User: The target is a WGR domain-containing protein from Flavobacterium, possibly a single domain of it: MLKLYKLTDNQLHYWETWNKDQKTAIVHWGIVGQRGQDKEVKDGLFSNFRKTVQKEINKKLKDGYTEFNEDKLFFLEIEYKIEGFGTEQDLDKRHRLESKLDGILGWTGLGHTDGGSIGSGTMEAGCIVVDFEIAKKVIEVNLKNTEFADYTRIYKIDNQ

The starting design is a 69-residue minibinder: SRDEKRRKKFYMILPQFIEELKGLGVSDEVIAAAAQMLVETAEATGEVDTDAFFEAYKIIKEAVEKARQ

Predicted complex (target, then binder):
Amino acid sequence: MLKLYKLTDNQLHYWETWNKDQKTAIVHWGIVGQRGQDKEVKDGLFSNFRKTVQKEINKKLKDGYTEFNEDKLFFLEIEYKIEGFGTEQDLDKRHRLESKLDGILGWTGLGHTDGGSIGSGTMEAGCIVVDFEIAKKVIEVNLKNTEFADYTRIYKIDNQ
Amino acid sequence: SRDEKRRKKFYMILPQFIEELKGLGVSDEVIAAAAQMLVETAEATGEVDTDAFFEAYKIIKEAVEKARQ
């Protein structure tokens, strides 16, 4: 799996690839916060899909795409109120939320989930993202009118 | 930091976990063993997991409830 980024005209662009299976790769690209576009890359009669993907990688690197600087990542949490330790239903809800968030963040080039916590009156789903304000807005839009809309806050965690 | 915040929450929950088990009538020996195992796992892996408190509490509560039937 490889994720590359380029800042162009004050917009952060992403280009990523991963293997769907032993015969197919996915290439997915766009502007961070947007679904973008994707394609499958498969073996041809005279071509290996891994070599085809490597050629695309080399073109992106030459065009100024790079891996994201880990020091500039944002950590955020989506917080919910619970009673005490919570219930089985609360924990199950947070796990379903984590699965949904991975889909939302992955398909918009924003990032991925980063664990969670439950107890002491709250539960939290954690995320690692390349842009906090874009992530917060995308999350709010995608959680609206779902069972996950009842969060109390979405906030940034300081790195220090 | 993210890691510090999660570690603080983990250790803030630990005394609550102990008090809840005492409220269920669990012996001090079982409580100490459960708490020690949870802390040792967190220290050995370097990662805290607050879900582990919930899973341990659930298992112990169910065992206590079955014993009272």

How does it sit?

Expert: Its first and third helices face the target. Binder Arg2, Lys5, Arg6 and Lys9 form salt bridges with an acidic patch on the target's strands: Glu77, Asp114 and Glu124. Binder Ile13, Gln16, Phe17, Glu20 and Tyr57 surround Phe85 on a target loop, while binder Asp51 and Lys58 pair with Arg94 and Glu88 on a target helix.

All structures and outcomes here are computed rather than measured, with each effect judged by how a predicted interface scores. Each round is compared with the running best, and only improvements carry forward.

User: What does Lys9Gln do?

Expert: It is predicted to be damaging. Lys9 forms a salt bridge with target Glu124 and hydrogen-bonds to Thr122 and the Gly119 backbone. With glutamine, the binder has no reliable placement, probably because a shorter, neutral side chain cannot sustain that network.

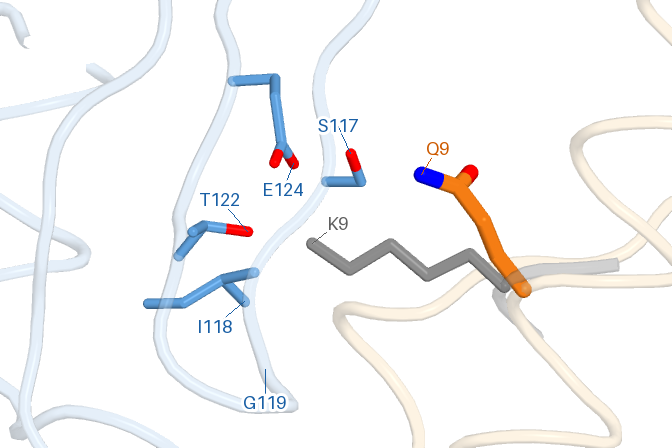
Lys9Gln near target Gly119, Thr122 and Glu124, with the old side chain gray, the new one orange and target residues blue. The close-ups each come from a single predicted structure, whose polar contacts are dashed; the description keeps to bonds found in a majority of the models.

User: And Glu20Asp with Thr50Ile?

Expert: The pair is far inferior by the score. Glu20 rests against target Phe85, while Thr50 touches target Ser117 and hydrogen-bonds to the Ile118 backbone. Isoleucine's lack of a hydroxyl may matter, but the variant's pose is uncertain and neither replacement is isolated.

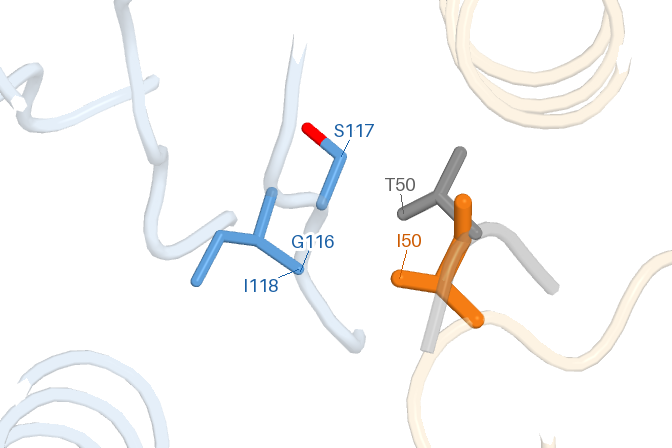
Thr50Ile beside target Gly116, Ser117 and Ile118.

User: What about Ser1Thr?

Expert: It is predicted to be tolerated, without gain. A backbone hydrogen bond to target Gln160 gives way to packing against the same residue, apparently an even trade.

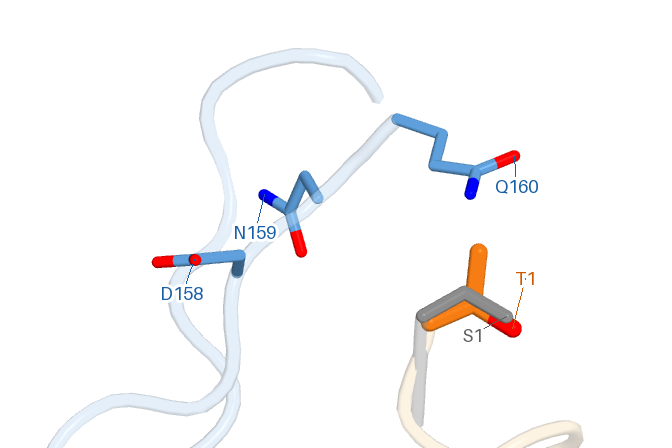
Ser1Thr near target Asp158, Asn159 and Gln160.

User: How do Arg6Gln and Phe17Tyr fare together?

Expert: The score hardly moves. Gln6 gives up arginine's salt bridges to target Glu77 and Asp114 and only grazes Gly116 and Ser117, while Tyr17 keeps a ring against target Phe85. Binder Arg2 takes over a hydrogen bond to the target's Asp114 backbone, which may compensate.

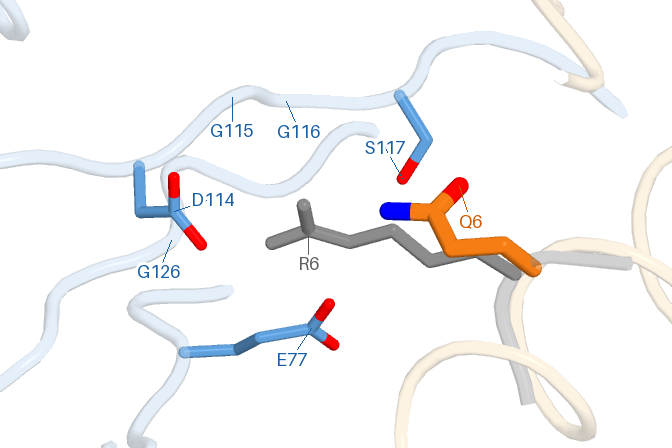
Arg6Gln with target Glu77, Asp114, Gly116 and Ser117.

User: What happens with Lys9Asn?

Expert: This replacement is inferior by the score, and no dependable pose emerges. Asparagine is neutral and even shorter than glutamine, so it presumably cannot replace lysine's bonds to target Gly119, Thr122 and Glu124.

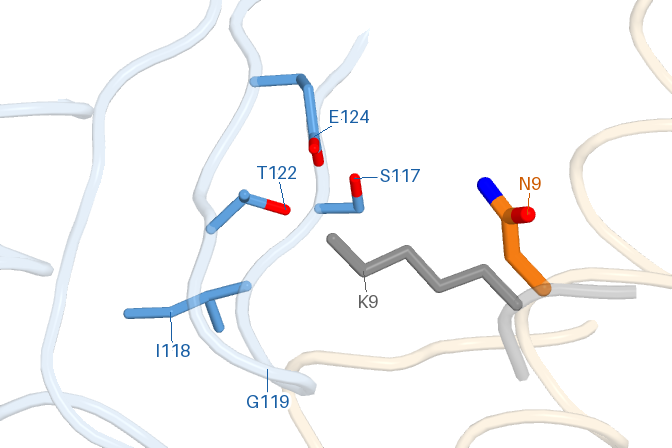
Lys9Asn near target Gly119, Thr122 and Glu124.

User: And Lys9His with Tyr57Trp?

Expert: Together they are predicted to be damaging. Lysine's network and tyrosine's packing against target Phe85 are both at stake, and the new contacts cannot be trusted. Losing lysine could suffice, given the earlier rounds, so tryptophan's effect remains unknown.

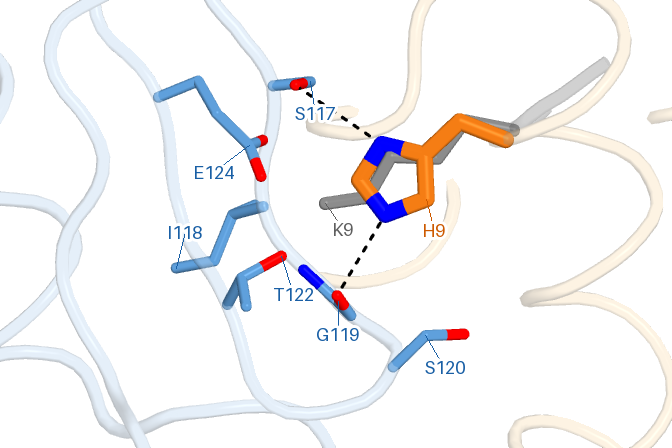
Lys9His among target Gly119, Ser120, Thr122 and Glu124.

User: What does Lys58Arg do?

Expert: It is predicted to be advantageous and enters the running best. Either residue forms a salt bridge with target Glu88, but packing appears elsewhere: binder Lys9, Asp51 and Phe53 meet target Ile118, Leu91 and Phe85, respectively. Arginine's longer reach may let the helices settle more snugly.

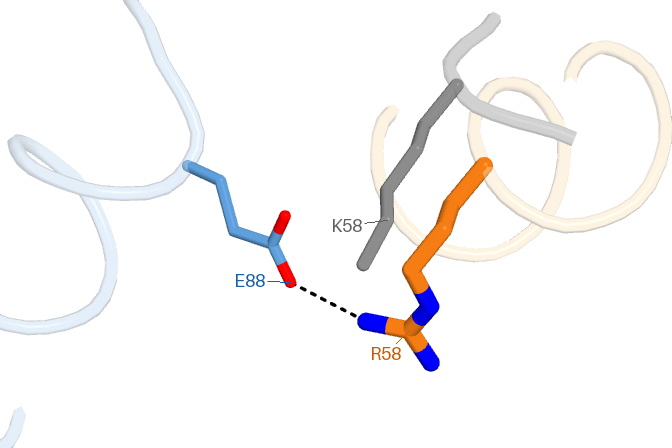
Lys58Arg opposite target Glu88.

User: How about Ile13Val?

Expert: It is far superior by the score and is kept. Valine, one carbon smaller, still touches target Phe85 and Gly119. Binder Arg6 gains contact with target Gly116, while binder Thr50 and Asp51 lose their packing against target Ser117 and Leu91. A smaller side chain may fit better between the target's loops, though the contacts don't explain so large a gain.

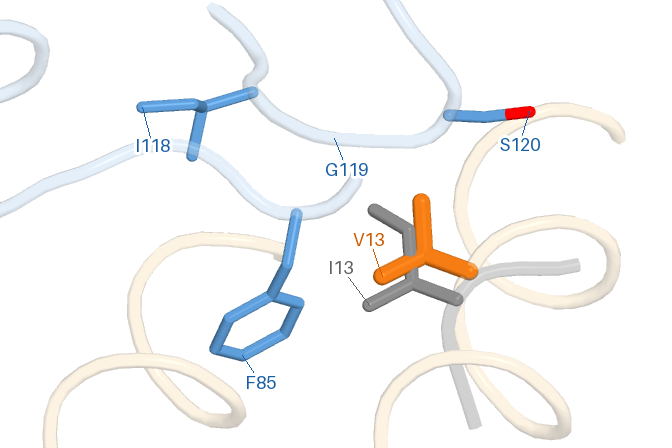
Ile13Val with target Phe85, Ile118, Gly119 and Ser120.

User: And Phe53Arg?

Expert: That is predicted to be severely damaging. Phe53 lies against target Phe85, and with arginine the binder finds no convincing position. A likely reason is that a charge is costly to bury in this hydrophobic cluster.

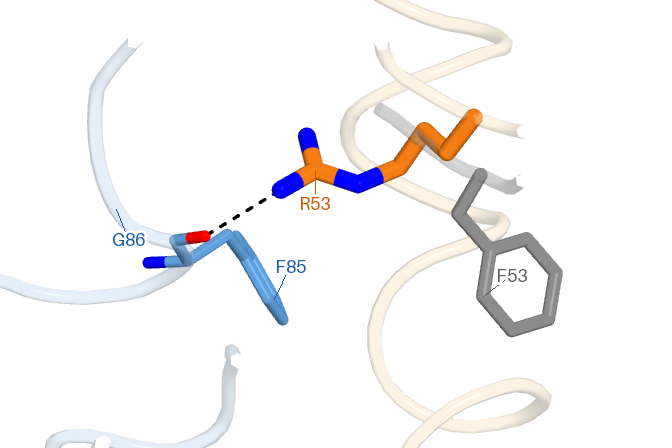
Phe53Arg beside target Phe85 and Gly86.

User: What comes of Arg2Lys?

Expert: It scores about level, so Arg2 stays. Lysine preserves the salt bridge to target Asp114 and the packing against Phe75 and Ile157, suggesting that either long, positive side chain serves.

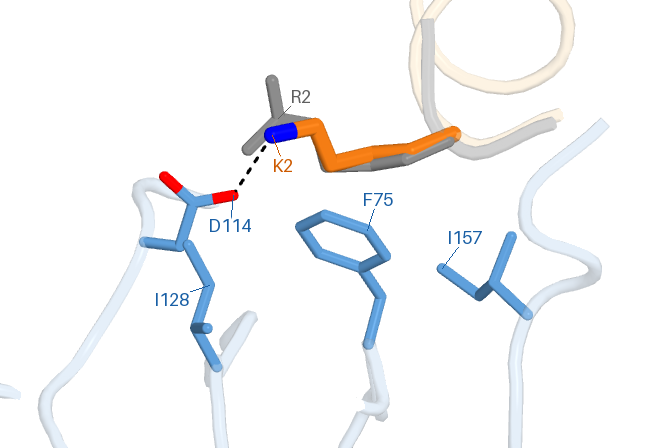
Arg2Lys near target Phe75, Asp114 and Ile157.

User: What about Glu20Leu with Phe54His?

Expert: The pair is superior by the score, and both join the running best. Leu20 touches target Phe85, as glutamate does. His54 retains phenylalanine's contacts with target Phe85, Gly86, Thr87 and Leu91, trades Glu88 for Ile118, and adds a hydrogen bond to the Phe85 backbone. A polar ring may suit that loop, although this round cannot separate the replacements.

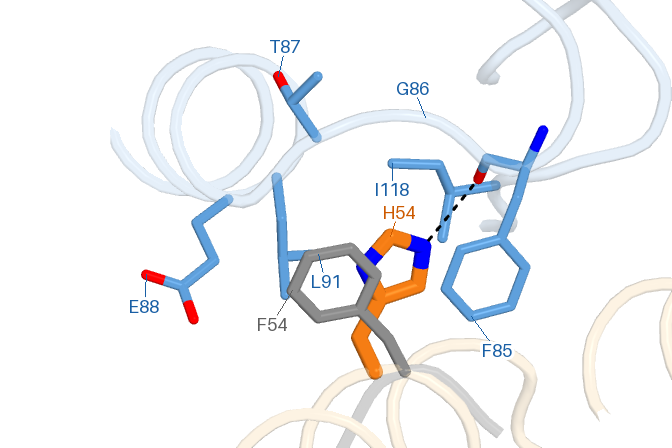
Phe54His among target Phe85, Gly86, Thr87, Leu91 and Ile118.

User: And Met12Glu?

Expert: It is predicted to be tolerated and is not kept. Methionine leans on target Ser120, which glutamate only brushes, and binder Lys9 shifts its packing from target Ile118 to Ser120. Methionine's contact seems dispensable.

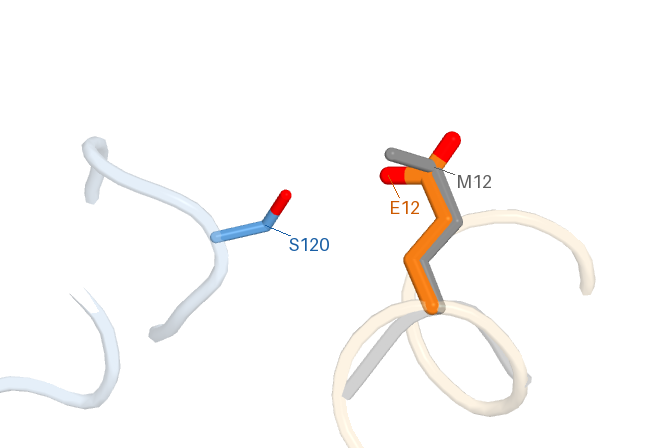
Met12Glu beside target Ser120.

User: How does Phe53Ile fare?

Expert: The score is essentially unchanged. Isoleucine still meets target Phe85, though binder Phe17 no longer does. Set beside the arginine result, this suggests that position 53 needs hydrophobic character more than a ring.

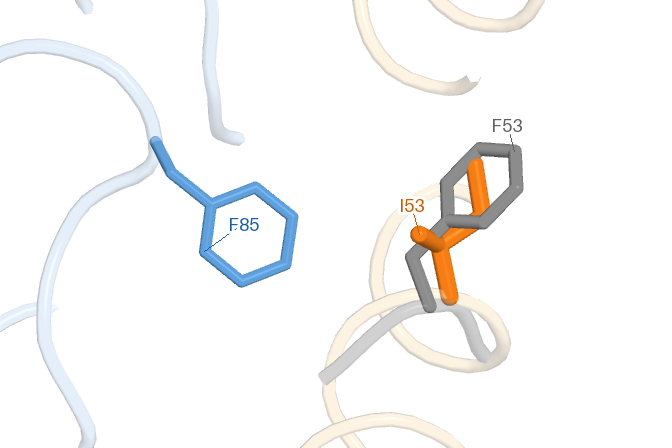
Phe53Ile next to target Phe85.

User: What does Ser1Leu do?

Expert: It is inferior by the score. The backbone hydrogen bond to target Gln160 disappears, and leucine merely skims Ile157 and Asn159. Unlike threonine, it loses touch with Gln160, which may explain the difference.

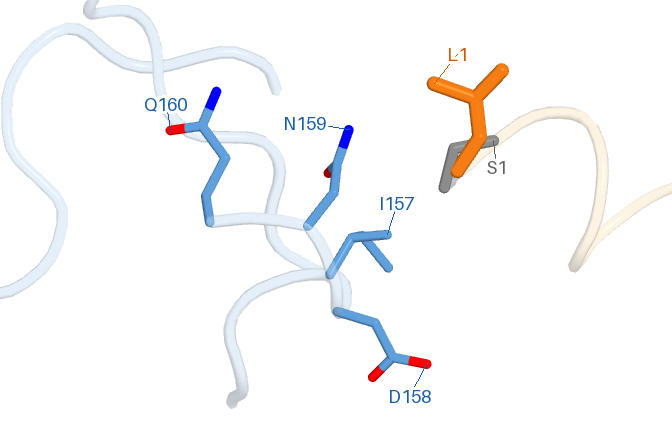
Ser1Leu near target Ile157, Asn159 and Gln160.

User: And going back with Leu20Glu?

Expert: The reversal is predicted to be tolerated, and Leu20 stays. Both side chains rest against target Phe85. Since His54 is still present, it probably accounts for the pair's earlier gain.

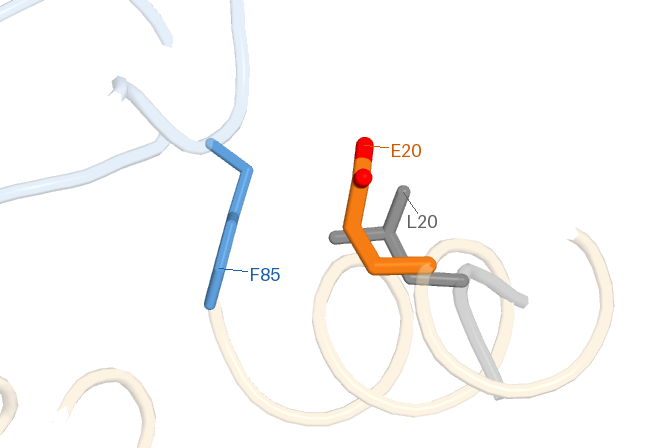
Leu20Glu beside target Phe85.

User: What about Lys5Arg with Arg6Leu?

Expert: This combination is predicted to be damaging. Arg5 keeps the salt bridge to target Glu77 but loses lysine's hydrogen bond and packing with Tyr155. Leu6 forfeits bonds to target Glu77 and the Asp114 backbone, although binder Arg2 picks up the latter. Losing Arg6 is tolerated in an earlier pair, which hints at position 5 without isolating it.

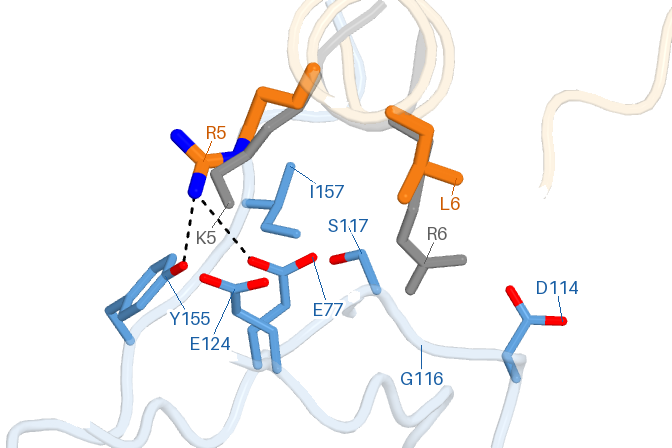
Lys5Arg and Arg6Leu with target Glu77, Asp114 and Tyr155.

User: What happens with Leu20Gly?

Expert: It makes little difference to the score. Glycine has no lasting target contact, and binder Arg2 slips off target Phe75. Leucine's contact with target Phe85 appears to contribute little.

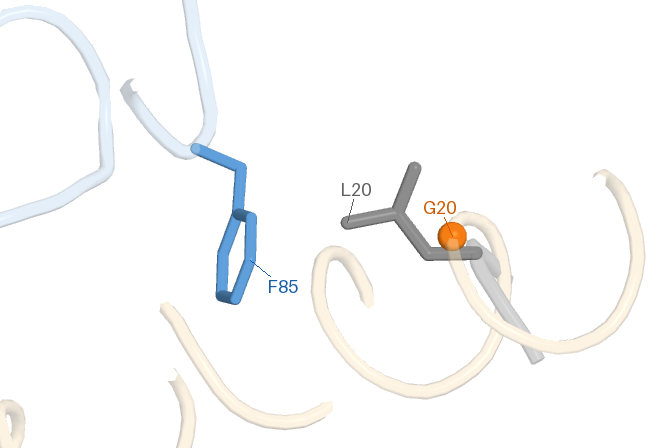
Leu20Gly near target Phe85.

User: And Val13Asn with Thr50Gln?

Expert: They are far inferior by the score, and the binder cannot be placed with confidence. Asparagine brings a polar group where valine meets target Phe85 and Gly119, and glutamine may be too long to copy threonine's hydrogen bond to the target's Ile118 backbone. Either or both could be responsible.

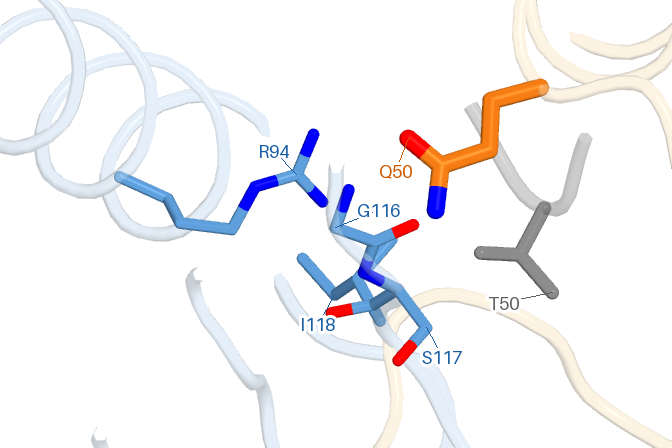
Thr50Gln, laid onto the earlier design's pose, near target Arg94, Ser117 and Ile118.

User: Which design ranks highest overall?

Expert: The one carrying Ile13Val, Glu20Leu, Phe54His and Lys58Arg, which is far superior to the start by the score and has a confidently predicted interface: SRDEKRRKKFYMVLPQFIELLKGLGVSDEVIAAAAQMLVETAEATGEVDTDAFHEAYRIIKEAVEKARQ

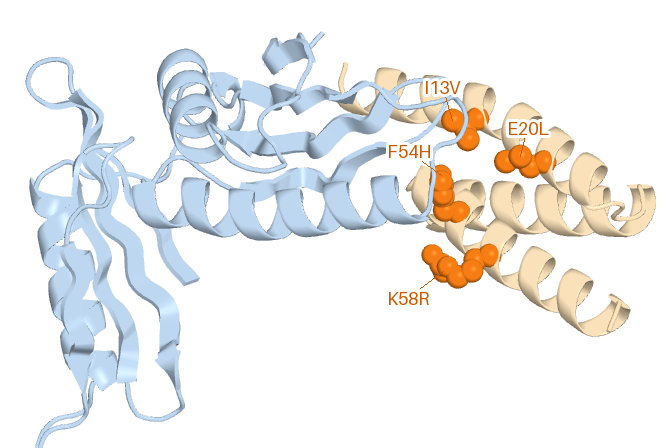
The whole final complex, with the target pale blue, the binder pale orange and side chains that differ from the start as orange spheres.

User: What does this target want from a binder?

Expert: The predictions favor positive side chains facing its acidic strands, above all binder Lys9 reaching target Glu124. Binder position 2 accepts arginine or lysine, and Lys5 seems worth keeping.

Around target Phe85, they favor a compact valine at binder position 13, a hydrophobic residue at 53 and a hydrogen-bonding histidine at 54. Arginine is preferred at 58, though its salt bridge is not among the final design's contacts. Positions 12 and 20 look permissive.

They disfavor glutamine, asparagine or probably histidine at 9, arginine at 53 and leucine at 1. Keeping binder Thr50 against the target's Ile118 backbone also looks prudent, although the evidence comes only from paired replacements.